Q: The target is divalent-cation tolerance protein CutA: MDTQALQVFVTFPTRESAESVAEGLVANHLAACAQILGPIKSVYRWQGQVESASEWLCLIKTSQKAFQDLANFVKSRHPYEVPEIIAVPICDGIPAYLNWLFESLRI

The starting nanobody, numbered sequentially along its chain, is: QVQLQESGGGLVQPGGSLRLSCAASGRISSNYAMSWFRQAPGKEREFVATAFMKNGGTFYADSVQGRFTVSRDNAKNTVYLQMNSLKPEDTAVYYCAILFGRIGESGRDYWGQGTQVTVSS

Predicted structure:
Amino acid sequence: MDTQALQVFVTFPTRESAESVAEGLVANHLAACAQILGPIKSVYRWQGQVESASEWLCLIKTSQKAFQDLANFVKSRHPYEVPEIIAVPICDGIPAYLNWLFESLRI
Amino acid sequence: QVQLQESGGGLVQPGGSLRLSCAASGRISSNYAMSWFRQAPGKEREFVATAFMKNGGTFYADSVQGRFTVSRDNAKNTVYLQMNSLKPEDTAVYYCAILFGRIGESGRDYWGQGTQVTVSS
Repeated sequence: MDTQALQVFVTFPTRESAESVAEGLVANHLAACAQILGPIKSVYRWQGQVESASEWLCLIKTSQKAFQDLANFVKSRHPYEVPEIIAVPICDGIPAYLNWLFESLRI
Repeated sequence: QVQLQESGGGLVQPGGSLRLSCAASGRISSNYAMSWFRQAPGKEREFVATAFMKNGGTFYADSVQGRFTVSRDNAKNTVYLQMNSLKPEDTAVYYCAILFGRIGESGRDYWGQGTQVTVSS
């Protein structure tokens, strides 16, 4: 469980917030790396209507052990009061990459 | 409910300075951010800057980096935007906002009414 690699997804309202958080996560050893995609179109229901907005998607490689600290860091620096912070397990990967991922989180 | 009120806009010559204020009132979470956006006539609203009220973090759009500075007064739930070295391209209505997130009907983004900034000779 504590050796489970995770792919975390976080969306942001601005490119600048995505970049700031991604850099902070890596600098604080809460993520091995993060990719930033955007703009993306988010579609959702708000006040009974289907609406859309442009957002930026951050793809974050981390571990189950680091997840809570990662989530707390993201929340403290996220422009949204309730940000999207969700994870899926990385079921497999090449050994060299996975080793590097976990070694990057050794604090 | 949260209410946001901008102030401090006006007419200024190129190279001049202005300081905008955004005061928030009402029930606000302890970990919120205030963001500045602007919209010029005929253009899409664009991001300017963000200040985190509790942890002191800030970030800026590339177009204003080095010229604009955000600061905050947590006791007054107020954010300031100091705009220096103003250019005609900075002419816009400036809005402050507190963004809730894209989680449906359970939350609400808050926007102020806007304050006009005009940079012309």

A: Every structure and outcome here is predicted; none is measured.

Q: Binder Arg108, in CDR3, rests against target Trp46. What happens to binding with p.Arg108Gly?

A: It probably deteriorates, so the starting design remains the running best. No reliable pose emerges; losing the side chain beside the tryptophan ring, or loosening the loop, may be responsible.

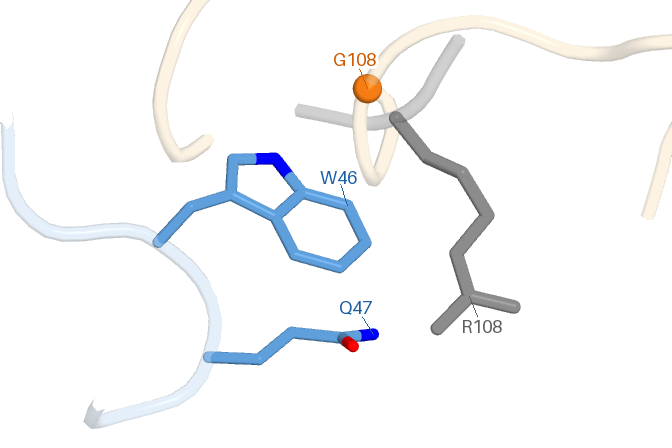
Binder mutation p.Arg108Gly is overlaid on the earlier pose, with the old residue gray, the new orange, and target Trp46 and Gln47 blue. Each close-up shows one of several predicted models, with close polar atoms joined by dashes; the text follows the consensus of the predictions, so the two can differ.

Q: Binder Phe52 contacts target Arg77, His78 and Pro79, while binder Gly104 grazes target Arg45 and Trp46. Would you expect p.Phe52Ser with p.Gly104Gln to loosen the hold?

A: Yes, the predicted hold loosens. Placement is uncertain. Serine may leave the ring's space unfilled, but either mutation could be responsible.

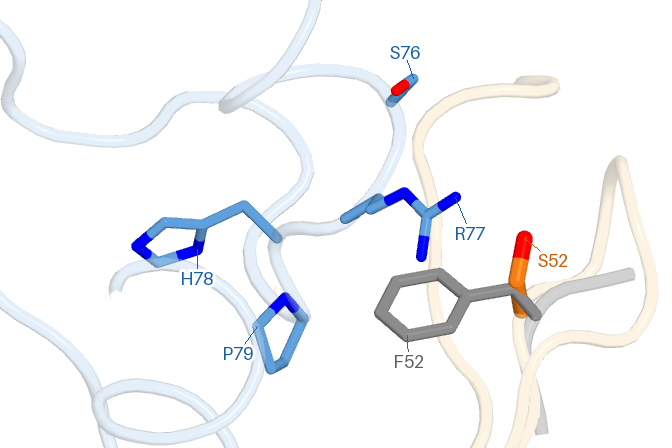
Mutation p.Phe52Ser is overlaid near target Arg77, His78 and Pro79.

Q: Binder Ala33 brushes target Pro79, and binder Phe59 lies against target Glu16 and Ser17. Characterise the outcome of p.Ala33Tyr with p.Phe59Ser.

A: Impaired binding is predicted, without dependable contacts. Tyrosine might crowd the proline, though the two effects cannot be separated.

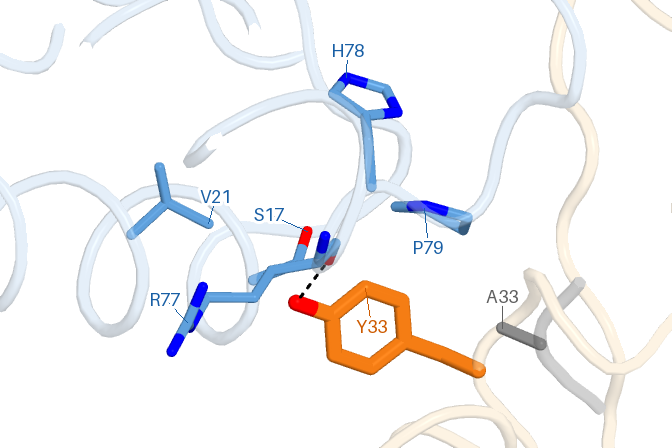
Mutation p.Ala33Tyr appears with target Arg77, His78 and Pro79.

Q: Is p.Gly104Tyr alone, replacing the glycine near target Arg45 and Trp46, predicted to give a better binder?

A: No, it is predicted worse, with no settled pose. The loop may need glycine's small size or backbone freedom.

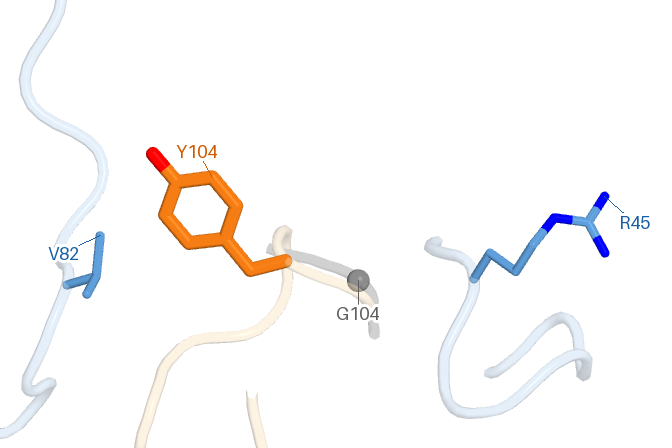
Mutation p.Gly104Tyr appears with target Arg45 and Val82.

Q: Binder Ser29 touches target Glu81. What happens when p.Ser29Glu joins p.Ala33Tyr, beside target Pro79?

A: Binding probably deteriorates. The geometry is unresolved, but repulsion between glutamates or tyrosine's bulk could contribute.

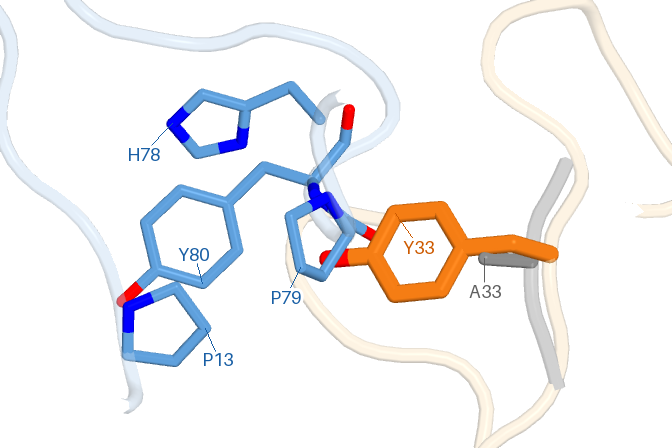
Mutation p.Ala33Tyr is overlaid near target Pro79 and Tyr80.

Q: Binder Leu99 nestles against target Pro13 and Tyr80, with a backbone hydrogen bond to Glu81. Binder Glu105 contacts target Trp46 and Gln47 and hydrogen-bonds to Gly48's backbone. Would p.Leu99Tyr with p.Glu105Met loosen the hold?

A: Yes, it is expected to loosen. New contacts are unclear; tyrosine may fit poorly, and methionine lacks glutamate's hydrogen-bonding oxygens.

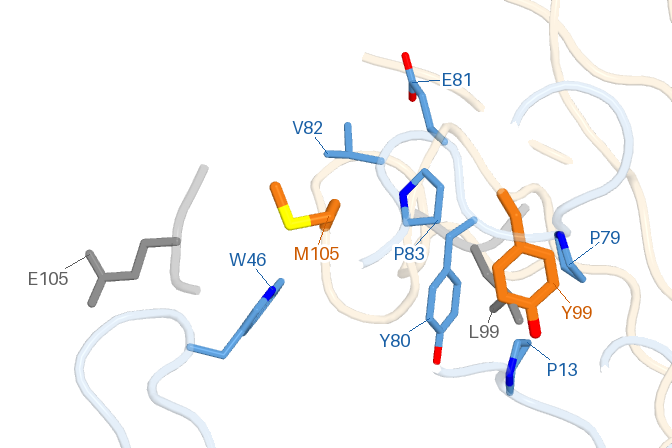
Mutations p.Leu99Tyr and p.Glu105Met are overlaid near target Pro13, Trp46 and Tyr80.

Q: Binder Asn31 hydrogen-bonds to target Lys75's backbone, and binder Gly101 skims target Tyr80 and Val82. Characterise p.Asn31His with p.Gly101Tyr.

A: Modelled binding is impaired, and the candidate cannot be placed reliably. A lost hydrogen bond or a crowded CDR3 is plausible.

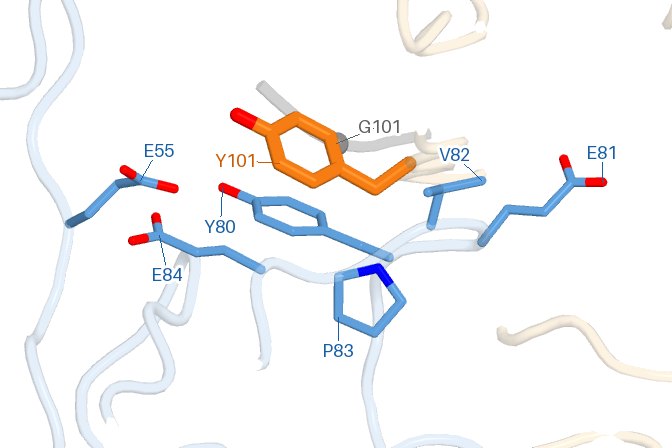
Mutation p.Gly101Tyr is overlaid near target Tyr80 and Val82.

Q: Binder Gly107's backbone hydrogen-bonds to target Trp46. Is p.Gly107Ala predicted better when combined with p.Leu99Tyr, beside target Pro13 and Tyr80?

A: No, predicted worse, with uncertain docking. Both candidates carrying Tyr99 lose ground, suggesting excess bulk, though neither isolates it.

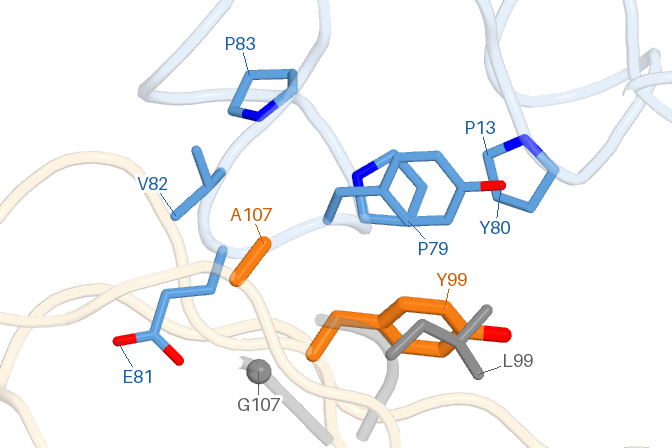
Mutations p.Leu99Tyr and p.Gly107Ala are overlaid near target Pro13 and Tyr80.

Q: What happens with p.Leu99Asn and p.Glu105Asp, replacing the residues against target Tyr80 and Gln47, respectively?

A: Binding probably deteriorates. No trustworthy arrangement emerges, but polar asparagine may suit leucine's hydrophobic site poorly, and aspartate may fall short of target Gly48.

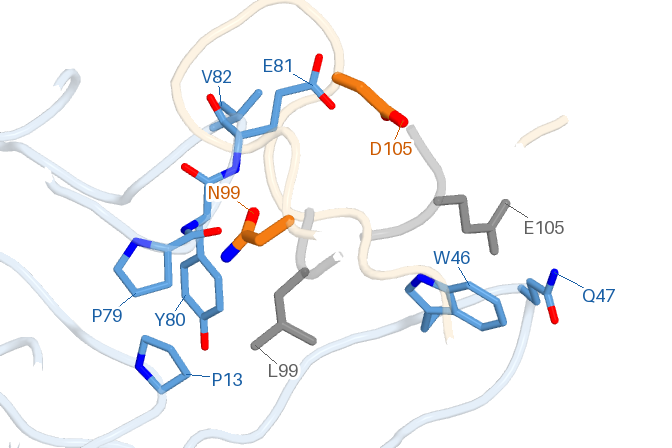
Mutations p.Leu99Asn and p.Glu105Asp are overlaid near target Gln47 and Tyr80.

Q: Binder Asn55 hydrogen-bonds to target Ser76's backbone, and binder Arg102 leans on target Tyr44 and Tyr80. Would p.Asn55Ala with p.Arg102Phe loosen the hold?

A: Yes, the computed hold loosens, and the pose is doubtful. Alanine cannot make a side-chain hydrogen bond, and phenylalanine lacks the positive charge that aromatic rings attract; either might matter.

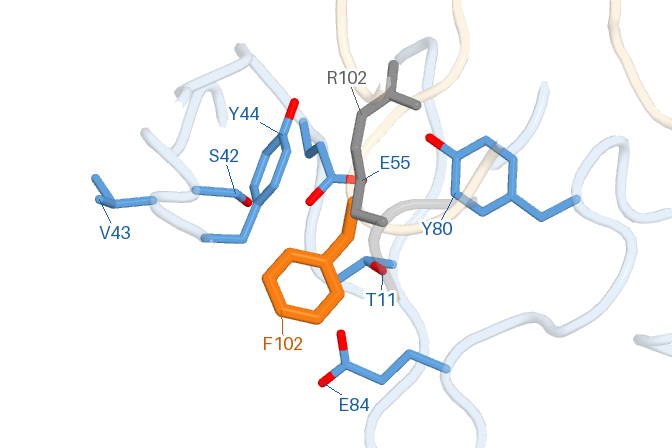
Mutation p.Arg102Phe appears with target Tyr44 and Tyr80.

Q: Characterise p.Gly104Arg with p.Glu105Pro, replacing the binder pair that runs along target Arg45 to Gly48.

A: Impaired binding is predicted, with contacts undetermined. Exchanging glycine for arginine beside a rigid proline could distort the loop.

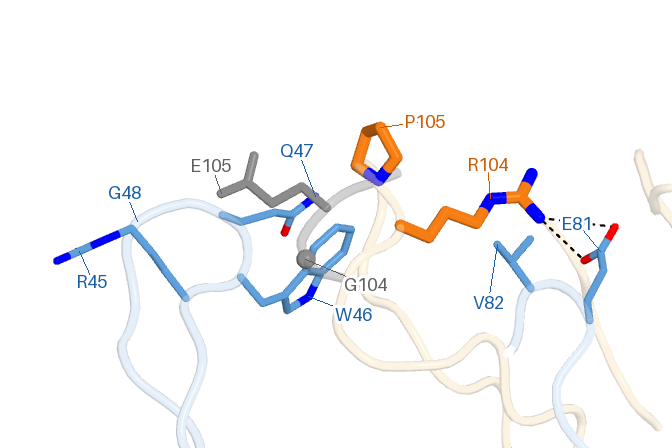
Mutations p.Gly104Arg and p.Glu105Pro appear with target Arg45, Trp46 and Gly48.

Q: Binder Leu99 and Arg102 both contact target Tyr80. Is p.Leu99Met with p.Arg102Leu predicted better?

A: No, predicted worse, without a convincing pose. Hydrophobicity alone seems insufficient here; shape or charge may also count.

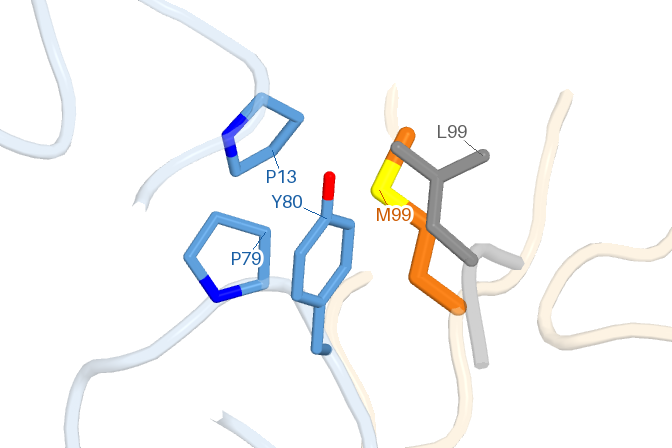
Mutation p.Leu99Met is overlaid near target Pro13, Pro79 and Tyr80.

Q: What happens with p.Asn55Asp and p.Phe59Val, replacing the asparagine bonded to target Ser76 and the ring against target Glu16 and Ser17?

A: Predicted binding improves greatly, and both mutations enter the running best. Binder Asp55 forms a salt bridge with target Arg77, while binder Val59 keeps the Glu16 contact. Binder Ala33 now settles against target Pro79, and binder Arg108 loses its contact with target Trp46. Charge pairing plausibly helps, but the smaller valine may also let the surfaces fit better, and neither mutation is isolated.

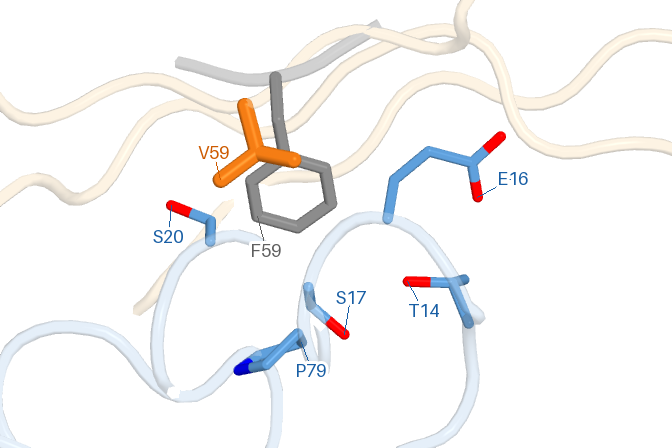
Mutation p.Phe59Val appears with target Glu16 and Ser17.

Q: Binder Tyr32 has no consistent target contact, while Asp55 pairs with target Arg77. Would p.Tyr32Asn with p.Asp55Arg loosen the new running best's hold?

A: Yes, the predicted hold loosens sharply. Placement is unreliable, but arginine could repel target Arg77, and losing the tyrosine might unsettle CDR1.

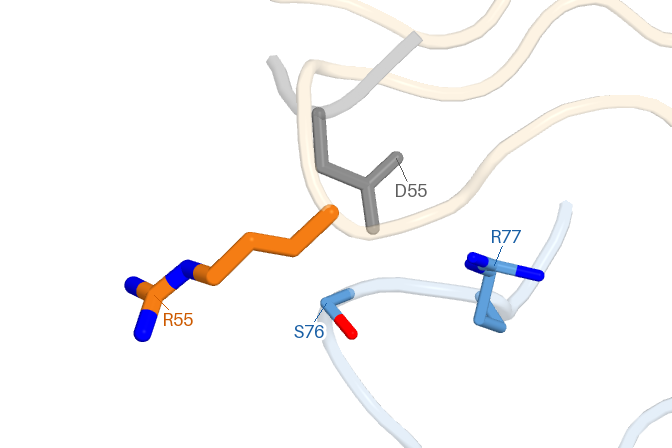
Mutation p.Asp55Arg is overlaid near target Ser76 and Arg77.

Q: Binder Arg102 meets target Tyr44 and Tyr80, whereas binder Ser106 makes no lasting contact. Characterise p.Arg102Ser with p.Ser106Gly.

A: Severely impaired binding is predicted, with no clear pose. Serine probably cannot reach the tyrosines, and another glycine may make CDR3 too flexible.

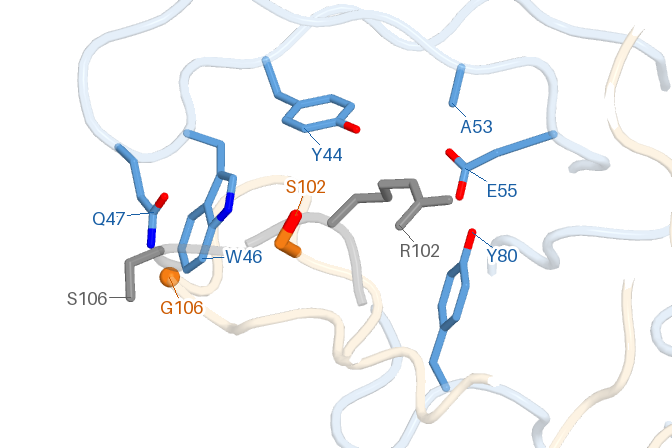
Mutations p.Arg102Ser and p.Ser106Gly appear with target Tyr44, Trp46 and Tyr80.

Q: Is p.Gly104Asn, at the glycine grazing target Arg45 and Trp46, predicted better?

A: No, predicted worse. Asparagine only brushes target Trp46. The contacts explain little, though a need for glycine fits every substitution tried here.

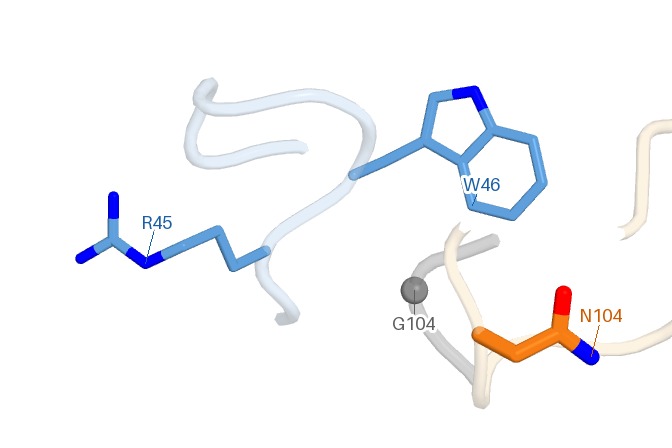
Mutation p.Gly104Asn appears with target Arg45 and Trp46.

Q: Binder Phe100 lies against target Glu81 and Val82, sharing backbone hydrogen bonds with them, and binder Gly101 skims target Tyr80 and Val82. What happens with p.Phe100Leu and p.Gly101Asn?

A: Binding probably deteriorates greatly. The new contacts are unresolved; losing the ring or the glycine could disturb the backbone pairing.

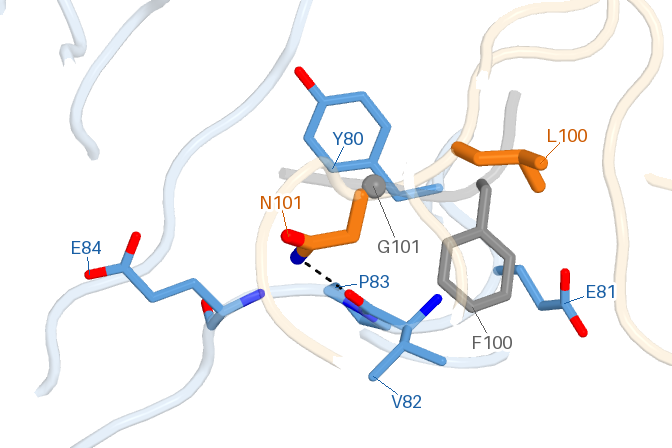
Mutations p.Phe100Leu and p.Gly101Asn appear with target Tyr80, Glu81 and Val82.

Q: Binder Gly57, in CDR2, scarcely reaches target Arg77. Would p.Gly57Tyr loosen the hold?

A: No, the predicted hold tightens, and the mutation joins the running best. Tyrosine hydrogen-bonds to target Ser20 and lies against Arg77, while binder Phe52 gains contact with target Ser76. The ring probably fills unused space, with its hydroxyl adding a polar anchor.

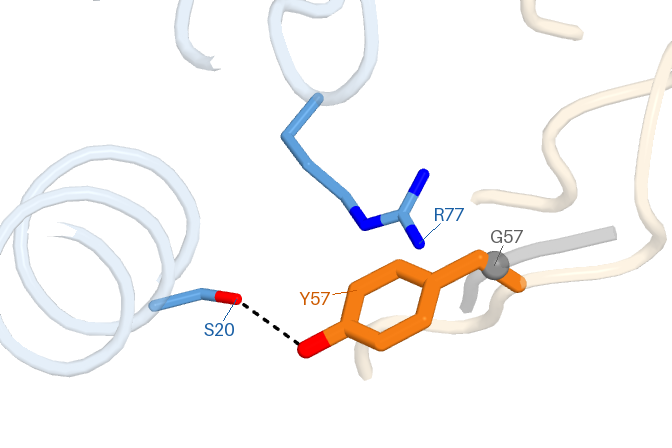
Mutation p.Gly57Tyr appears with target Ser20 and Arg77.

Q: Which design is best overall?

A: The one carrying p.Asn55Asp, p.Gly57Tyr and p.Phe59Val. It is predicted to bind far better than the start, with moderate confidence in its interface: QVQLQESGGGLVQPGGSLRLSCAASGRISSNYAMSWFRQAPGKEREFVATAFMKDGYTVYADSVQGRFTVSRDNAKNTVYLQMNSLKPEDTAVYYCAILFGRIGESGRDYWGQGTQVTVSS

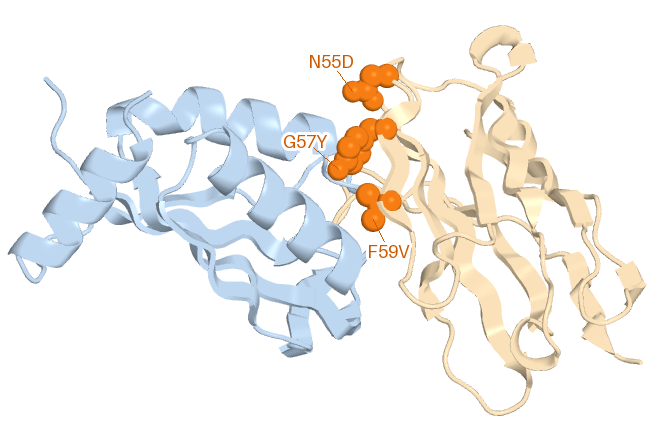
The final complex shows the target in pale blue and the binder in pale orange, with changed side chains as orange spheres.

Q: What does this target want from a binder?

A: In CDR2, the predictions favor acidic Asp55 facing target Arg77, aromatic Tyr57 reaching target Ser20, the Phe52 ring along target Ser76 to Pro79, and compact Val59 beside target Glu16. Only the tyrosine's benefit is isolated. In the framework, Phe37 and Phe47 cover target Thr14, and binder Asp62 pairs with target Arg15.

In CDR3, they favor keeping hydrophobic Leu99, Phe100 and Ile103 along target Tyr80 to Val82, with the backbone pairing intact. Long, charged binder side chains complete the interface: Arg102 against target Tyr44 and Tyr80, Glu105 reaching target Gly48, and Arg108, back against target Trp46 in the final model.

They disfavor replacing binder Gly104 or stripping Arg108 of its side chain. Less certainly, since the mutations come in pairs, they also disfavor added bulk at binder positions 33 and 101, substitutions at 99 and 102, and positive charge at 55.